Q: The target is the YjbR protein from Asticcacaulis.

Target sequence: MVDSALVHELVAVLPGAINDSTPERLIFSVRGRGFAWTFMQRDTPKQKRWPNRDVLAVSCPLDHKELLIEAAPDIFFDDAHYRGYPAVLVRLPAISADELANLLARAHAMQLNKPLKPKRPRQ

Starting binder sequence: SLKRRIRRLYRKIMREVKELKKSGSKRLARRAKRDFKKFHRMLKRYHRGGDFDFKLEEMYYELEDELDMYFDID

In silico complex, binder last:
Amino acid sequence: MVDSALVHELVAVLPGAINDSTPERLIFSVRGRGFAWTFMQRDTPKQKRWPNRDVLAVSCPLDHKELLIEAAPDIFFDDAHYRGYPAVLVRLPAISADELANLLARAHAMQLNKPLKPKRPRQ
Amino acid sequence: SLKRRIRRLYRKIMREVKELKKSGSKRLARRAKRDFKKFHRMLKRYHRGGDFDFKLEEMYYELEDELDMYFDID
Repeated sequence: MVDSALVHELVAVLPGAINDSTPERLIFSVRGRGFAWTFMQRDTPKQKRWPNRDVLAVSCPLDHKELLIEAAPDIFFDDAHYRGYPAVLVRLPAISADELANLLARAHAMQLNKPLKPKRPRQ
Repeated sequence: SLKRRIRRLYRKIMREVKELKKSGSKRLARRAKRDFKKFHRMLKRYHRGGDFDFKLEEMYYELEDELDMYFDID
């Protein structure tokens, strides 16, 4: 079963990863780009968001996010706040340590190697 | 520049919320809702462009909380 302590261990081996986590919220970045963080959950419109330590947001390409959710919806899901954003929500109690390690390594590599995007011309 | 525009929009919405609390204006509530949707789109664009900025994310959560009583933002 994956918990916050294991996530810390898996990230610790990733070169250049910066850990800005608090006891309630995991926050990981590389080159100033976030690649994994605790999901701030909102159960109803009237409730404030709370840090759900069982759910980790992990950067991934949009097409991969969609494939992961389709293949394993008990592990991977989306939220209205993240729709169209290249990050997938991961249920930590449901994912294996090996699968999470691979996902984190890919998210880290994605952000580490992301080129500087050219400025878009004004339409 | 995009980050600066997002912060400016945040401040605009906070001013609209302040006036909305005083007046209860339906027109102001609609404007605040429209501006909040714009804030979310700009935030998503900023994050796709390179940086996930956790302070801007906190601004989004604050705006959700402030606007929740005036309209369904889900």

A: All structures and binding outcomes here are computed predictions, not experimental measurements.

Q: What does Tyr61Ser/Asp74Val do to the binder?

A: Predicted binding is greatly reduced, so the starting design remains the reference. Tyr61, on helix 3, rests against the target's Met40 and Arg49, while terminal Asp74 has no stable contact. The variant cannot be placed reliably. Losing the aromatic ring is the likelier cause, though neither replacement is tried alone.

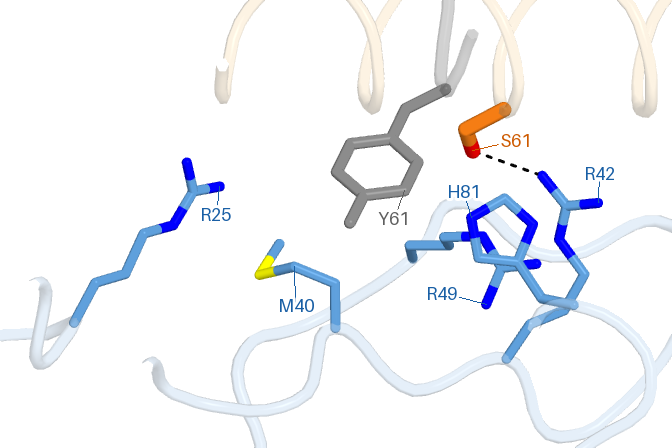
Tyr61Ser near target Met40 and Arg49, with the old side chain gray, the new one orange and target residues blue. Each close-up shows one of several predicted models, with close polar atoms joined by dashes; a bond that most other predictions lack is treated as absent in the text.

Q: What about Phe54Tyr/Glu64Trp, both on helix 3?

A: This is a far poorer predicted binder, with no dependable bound arrangement. Phe54 normally lies against target Ile27 and Trp37, and Glu64 forms salt bridges with target Arg42 and Arg49. Adding a hydroxyl at a hydrophobic patch could hurt, as could removing the arginines' acidic partner.

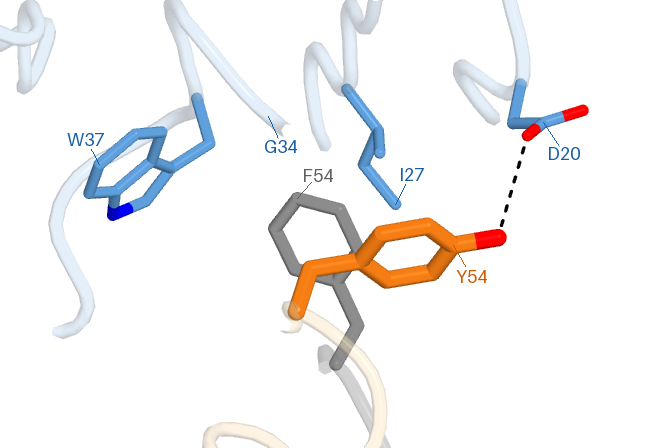
Phe54Tyr beside target Ile27, Gly34 and Trp37.

Q: And Tyr60Asn/Glu64Ser?

A: The modelled interface deteriorates sharply, leaving the binder's position uncertain. Asparagine offers less surface than Tyr60 for covering target His81, and short, neutral serine cannot reproduce Glu64's salt bridges. Either loss may contribute.

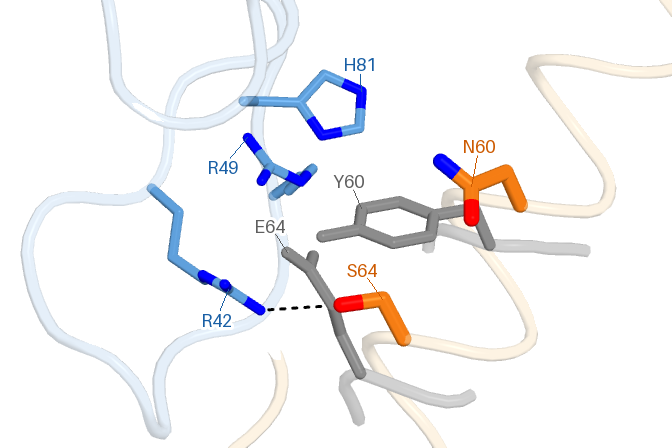
Tyr60Asn/Glu64Ser with target Arg42, Arg49 and His81.

Q: How does Glu57Asp/Asp65Gly fare on the same helix?

A: It is computed to be unfavorable and has no reliable placement. In the reference, Glu57 hydrogen-bonds to target His81 and Asp65 leans on target Lys48. Aspartate has a shorter reach than glutamate, while glycine removes a side chain and may loosen the helix.

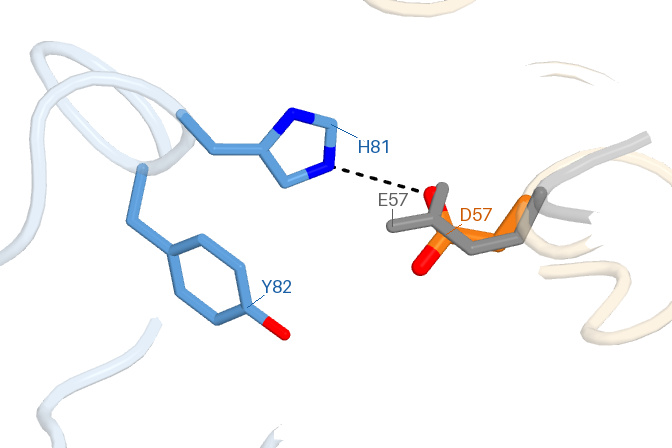
Glu57Asp near target His81 and Tyr82.

Q: What happens with Glu57Gln/Glu58Asp?

A: Predicted binding is reduced. The pair neutralizes the residue facing target His81 and shortens the acid that forms a salt bridge with target Arg25. The complex is too uncertain to show which interactions survive.

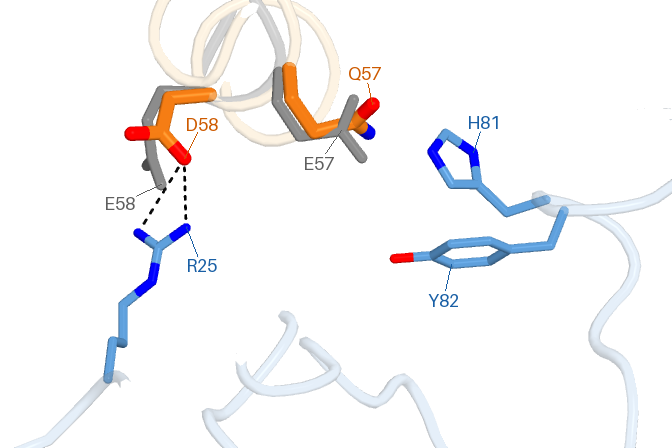
Glu57Gln/Glu58Asp with target Arg25, His81 and Tyr82.

Q: What about Arg48Met/Gly50Thr, in helix 2 and the following loop?

A: Predicted binding is essentially unchanged, so neither is kept. Met48 retains arginine's contact with target Pro86 but gives up those with Gly84, Tyr85 and Lys114. Thr50 makes a backbone hydrogen bond to that lysine, which glycine only grazes, and binder Asp51 meets target Arg33. Gains and losses may cancel.

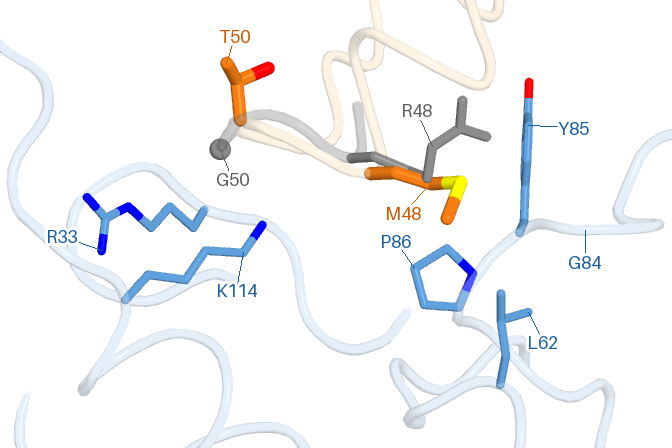
Arg48Met/Gly50Thr among target Arg33, Gly84, Tyr85, Pro86 and Lys114.

Q: And the trial with Lys44Phe/Ile73Tyr?

A: It is computed to be about neutral. On helix 2, position 44 trades a hydrogen bond to the backbone of target Arg83 for packing against Gly84. In the tail, position 73 shifts from target Arg42 to Pro45. Binder His40 also loses contact with target His81, so the new aromatic packing may merely compensate.

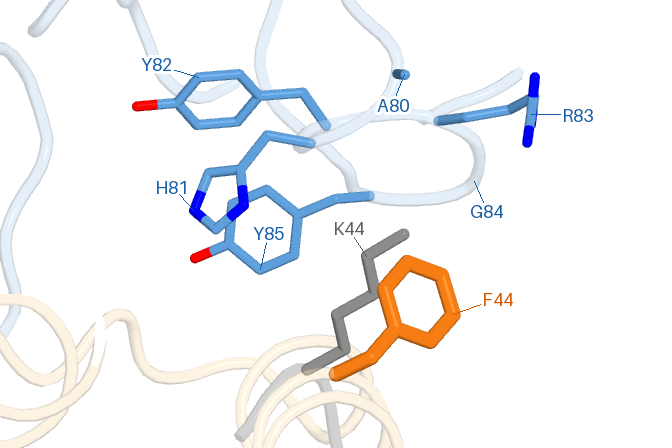
Lys44Phe beside target His81, Arg83 and Gly84.

Q: What does Asp65Leu/Asp68Gly do, late in helix 3?

A: Predicted binding stays about level, and the reference stands. Leu65 maintains the contact with target Lys48 and adds Gln47. Gly68 gives up Asp68's salt bridge to target Arg42 and only brushes Pro45 and Lys46. That bridge seems dispensable, at least alongside the leucine.

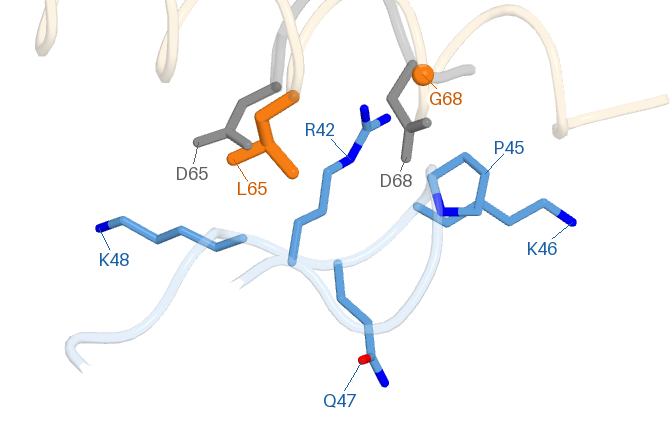
Asp65Leu/Asp68Gly with target Arg42 and Pro45 through Lys48.

Q: How about Phe54Met/Glu57Thr?

A: This is expected to be a weaker binder, and its placement is unresolved. Flexible methionine may fit target Ile27 and Trp37 less well than a flat ring. Threonine suits helices less than glutamate does and may not reach target His81.

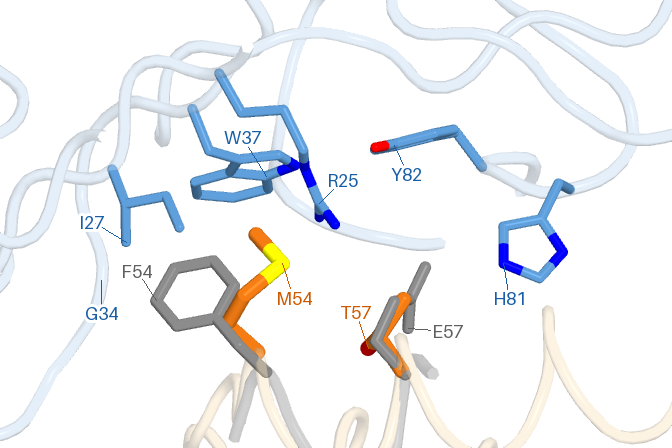
Phe54Met/Glu57Thr near target Ile27, Trp37 and His81.

Q: What comes of Glu58Asp/Asp68Ser?

A: Predicted binding is improved, and this variant becomes the reference. Asp58 preserves the salt bridge to target Arg25. Ser68 loses target Arg42 and Pro45 but stays against Lys46, hydrogen-bonding through its own backbone. Binder Glu64 gains packing against target Arg49, while binder Arg48 slips from target Tyr85. A closer fit around Glu64 may help, but neither replacement can be credited alone.

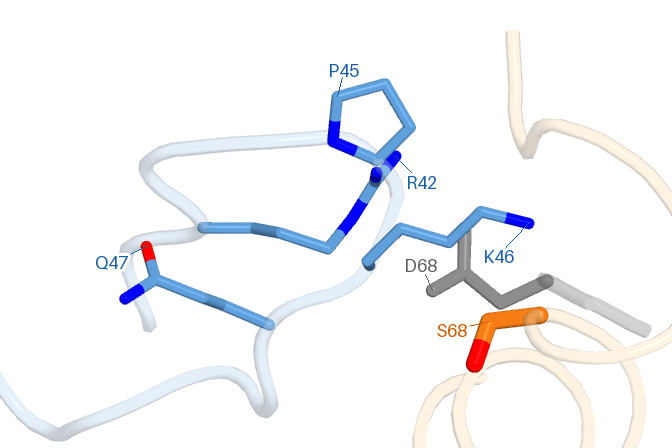
Asp68Ser beside target Arg42, Pro45 and Lys46.

Q: What about Ser25Asp/Lys38Arg?

A: Predicted binding hardly moves, so neither is retained. Position 25, in a loop, and position 38, on helix 2, have no lasting target contact before or after, which probably explains the indifference.

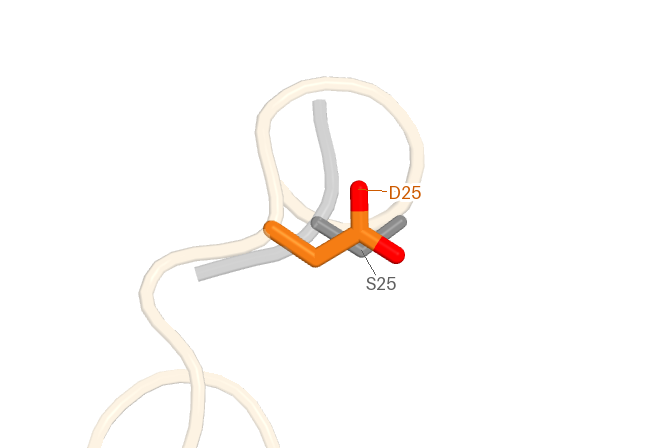
Ser25Asp, with no target residue close enough to draw.

Q: And Arg4Tyr/Asp58Met?

A: The result is a poorer predicted binder. Position 4, on helix 1, makes no stable target contact in either form. Met58 still touches target Arg25 but cannot pair with its charge, suggesting that the salt bridge matters.

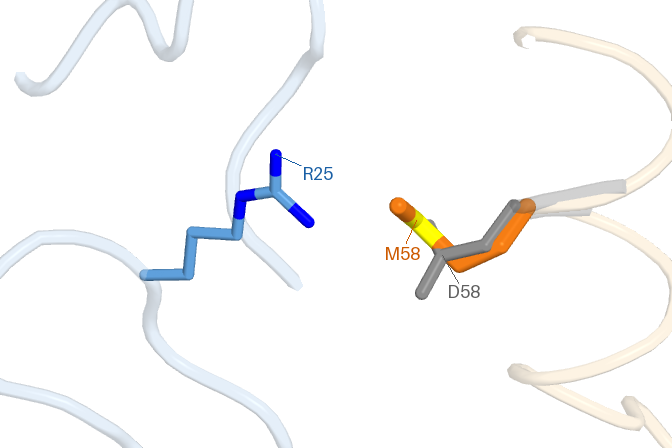
Asp58Met next to target Arg25.

Q: How does Gly50Glu/Glu64Asp compare with the reference?

A: The modelled interface deteriorates. Glu50 adds a salt bridge to target Lys117, where glycine has no side chain to offer. Asp64 keeps its bridges to target Arg42 and Arg49 but loses packing against Arg42, so glutamate's extra length may matter alongside its charge.

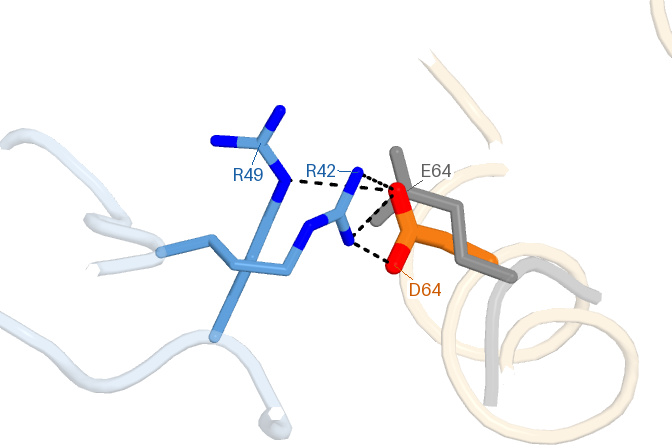
Glu64Asp with target Arg42 and Arg49.

Q: What does Tyr60Arg/Glu64Leu do?

A: It is computed to be strongly unfavorable, and no trustworthy complex emerges. Arginine replaces the ring lying against target His81, and leucine removes the acid serving target Arg42 and Arg49. A more positive helix plausibly suits this basic patch badly.

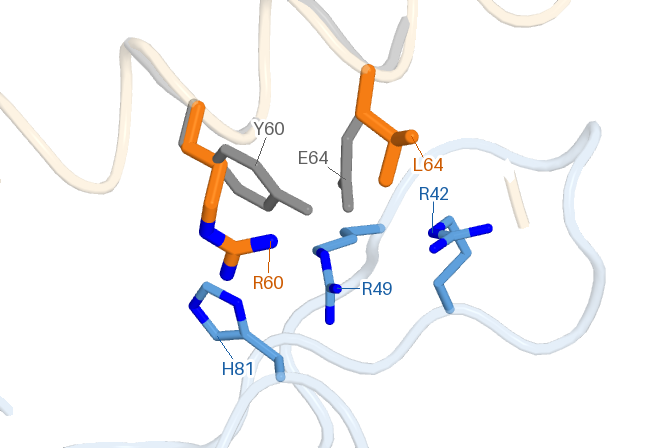
Tyr60Arg/Glu64Leu laid onto the reference's pose, with target Arg42, Arg49 and His81.

Q: And His47Tyr/Glu64His?

A: Predicted binding is much reduced, and the new contacts are uncertain. His47, on helix 2, sits against target Tyr85, where a larger ring might crowd. Histidine at 64 lacks the negative charge that attracts the target's arginines.

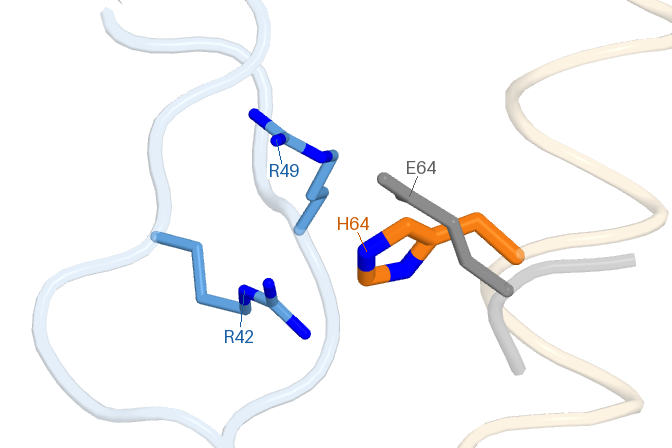
Glu64His near target Arg42 and Arg49.

Q: What about Lys3Arg/Arg48Trp?

A: It is a comparable predicted binder and is not carried forward. Position 3, on helix 1, stays out of the interface. Arg48 only skims target Gly84 and Tyr85 in this reference, while Trp48 reaches target Leu62 with no evident net benefit.

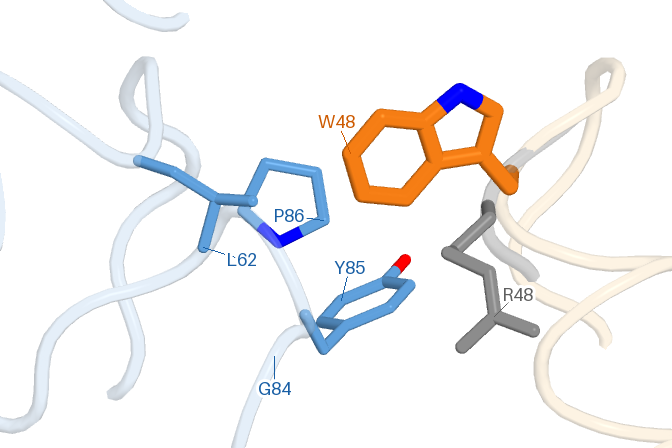
Arg48Trp among target Leu62, Gly84, Tyr85 and Pro86.

Q: How does Arg48His/Glu64Asp turn out?

A: A weaker binder is expected. His48 settles against target Pro86, and binder Tyr60, Tyr61 and Asp65 gain hydrogen bonds. However, Asp64 again loses packing against target Arg42, and Ser68 loses its backbone bond to target Lys46. The recurrence casts suspicion on the shorter acid.

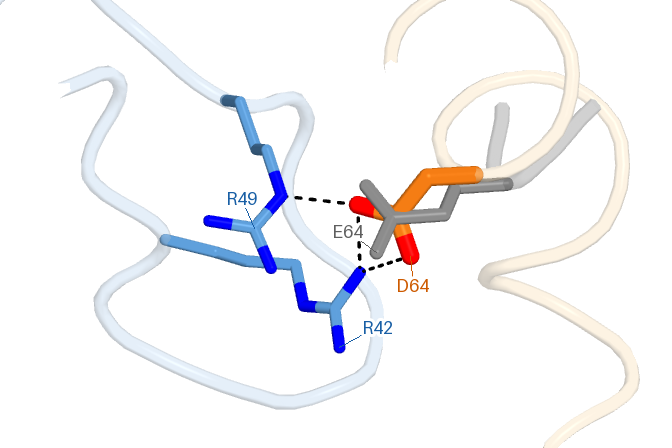
Glu64Asp beside target Arg42 and Arg49.

Q: And Ser1Phe/Ser68Val?

A: This pair is computed to be unfavorable. The binder's first residue has no persistent target contact either way. Val68 touches target Pro45 and Lys46 but lacks Ser68's backbone hydrogen bond to the lysine, perhaps because its branched side chain shifts the local fit.

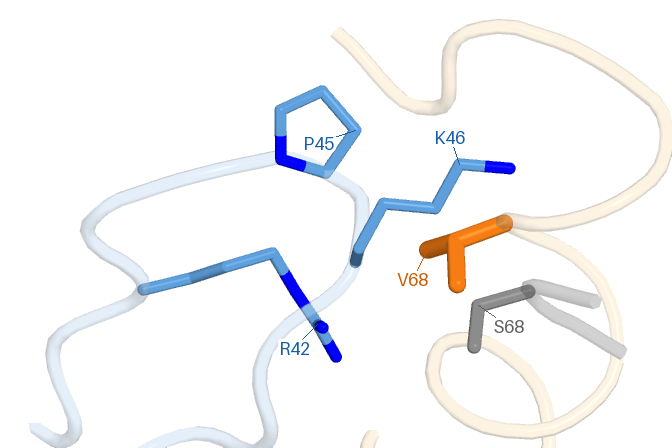
Ser68Val near target Arg42, Pro45 and Lys46.

Q: What happens with Glu57Met/Met69Lys, both on helix 3?

A: The modelled interface improves greatly, making this the reference. Whereas Glu57 hydrogen-bonds to target His81, Met57 lies against target Trp37. Position 69 goes from grazing target Lys46 to no stable contact. Binder Arg48 regains target Tyr85, and the backbones of binder Gly49 and Gly50 bond to target Lys114 and Gln111, respectively, though binder His40 loses its hydrogen bond to His81. Extra hydrophobic cover for Trp37 is a plausible cause, but the two replacements are not separated.

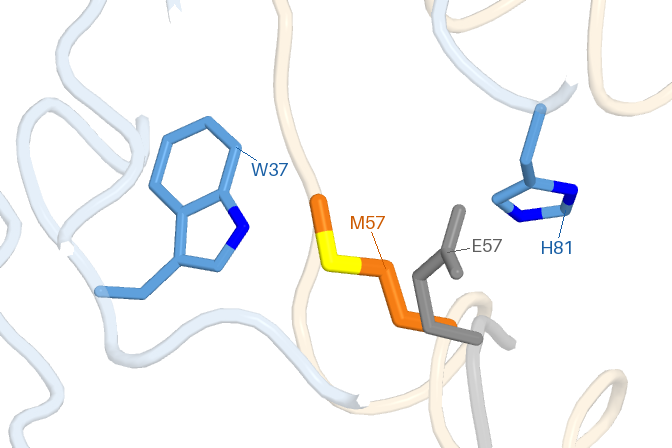
Glu57Met with target Trp37 and His81.

Q: Which design is best overall?

A: The one carrying Glu57Met/Glu58Asp/Asp68Ser/Met69Lys. It is a far better predicted binder than the start, and its interface is modelled with confidence.

Its sequence: SLKRRIRRLYRKIMREVKELKKSGSKRLARRAKRDFKKFHRMLKRYHRGGDFDFKLMDMYYELEDELSKYFDID

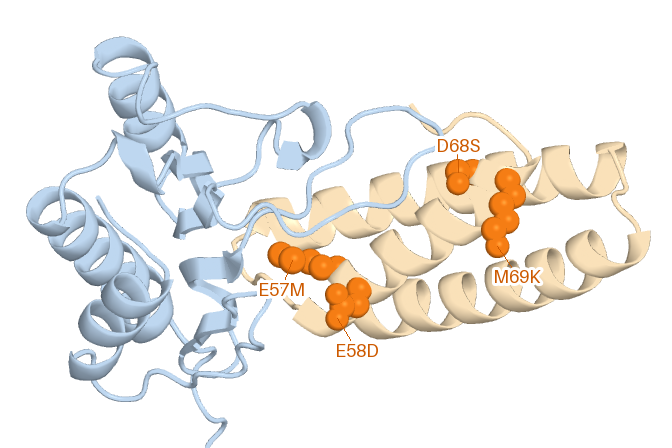
The whole final complex, with the target pale blue, the binder pale orange and side chains that differ from the start as orange spheres.

Q: What does this target want from a binder?

A: The predictions favor hydrophobic cover for target Trp37, supplied by binder Phe52, Phe54 and Met57, with Phe52 also reaching target Tyr85 and Pro86. They favor keeping the aromatic rings of binder Tyr60, against target His81, and Tyr61, against target Met40 and Arg49.

Acids suit the target's arginines: binder Asp58 pairs with Arg25, and Glu64 with Arg42 and Arg49. Every trial replacing Glu64 reduces predicted binding, plainly with aspartate and severely when the charge goes. Small serine suits binder position 68, where the backbone bonds to target Lys46, while positions 44, 48 and 73 appear more tolerant.

Since all replacements come in pairs, these preferences are inferences. The predictions argue against shortening or neutralizing Glu64, removing the acid at 58, replacing the rings at 54, 60 and 61, and placing aspartate, glutamine or threonine at 57 or valine at 68.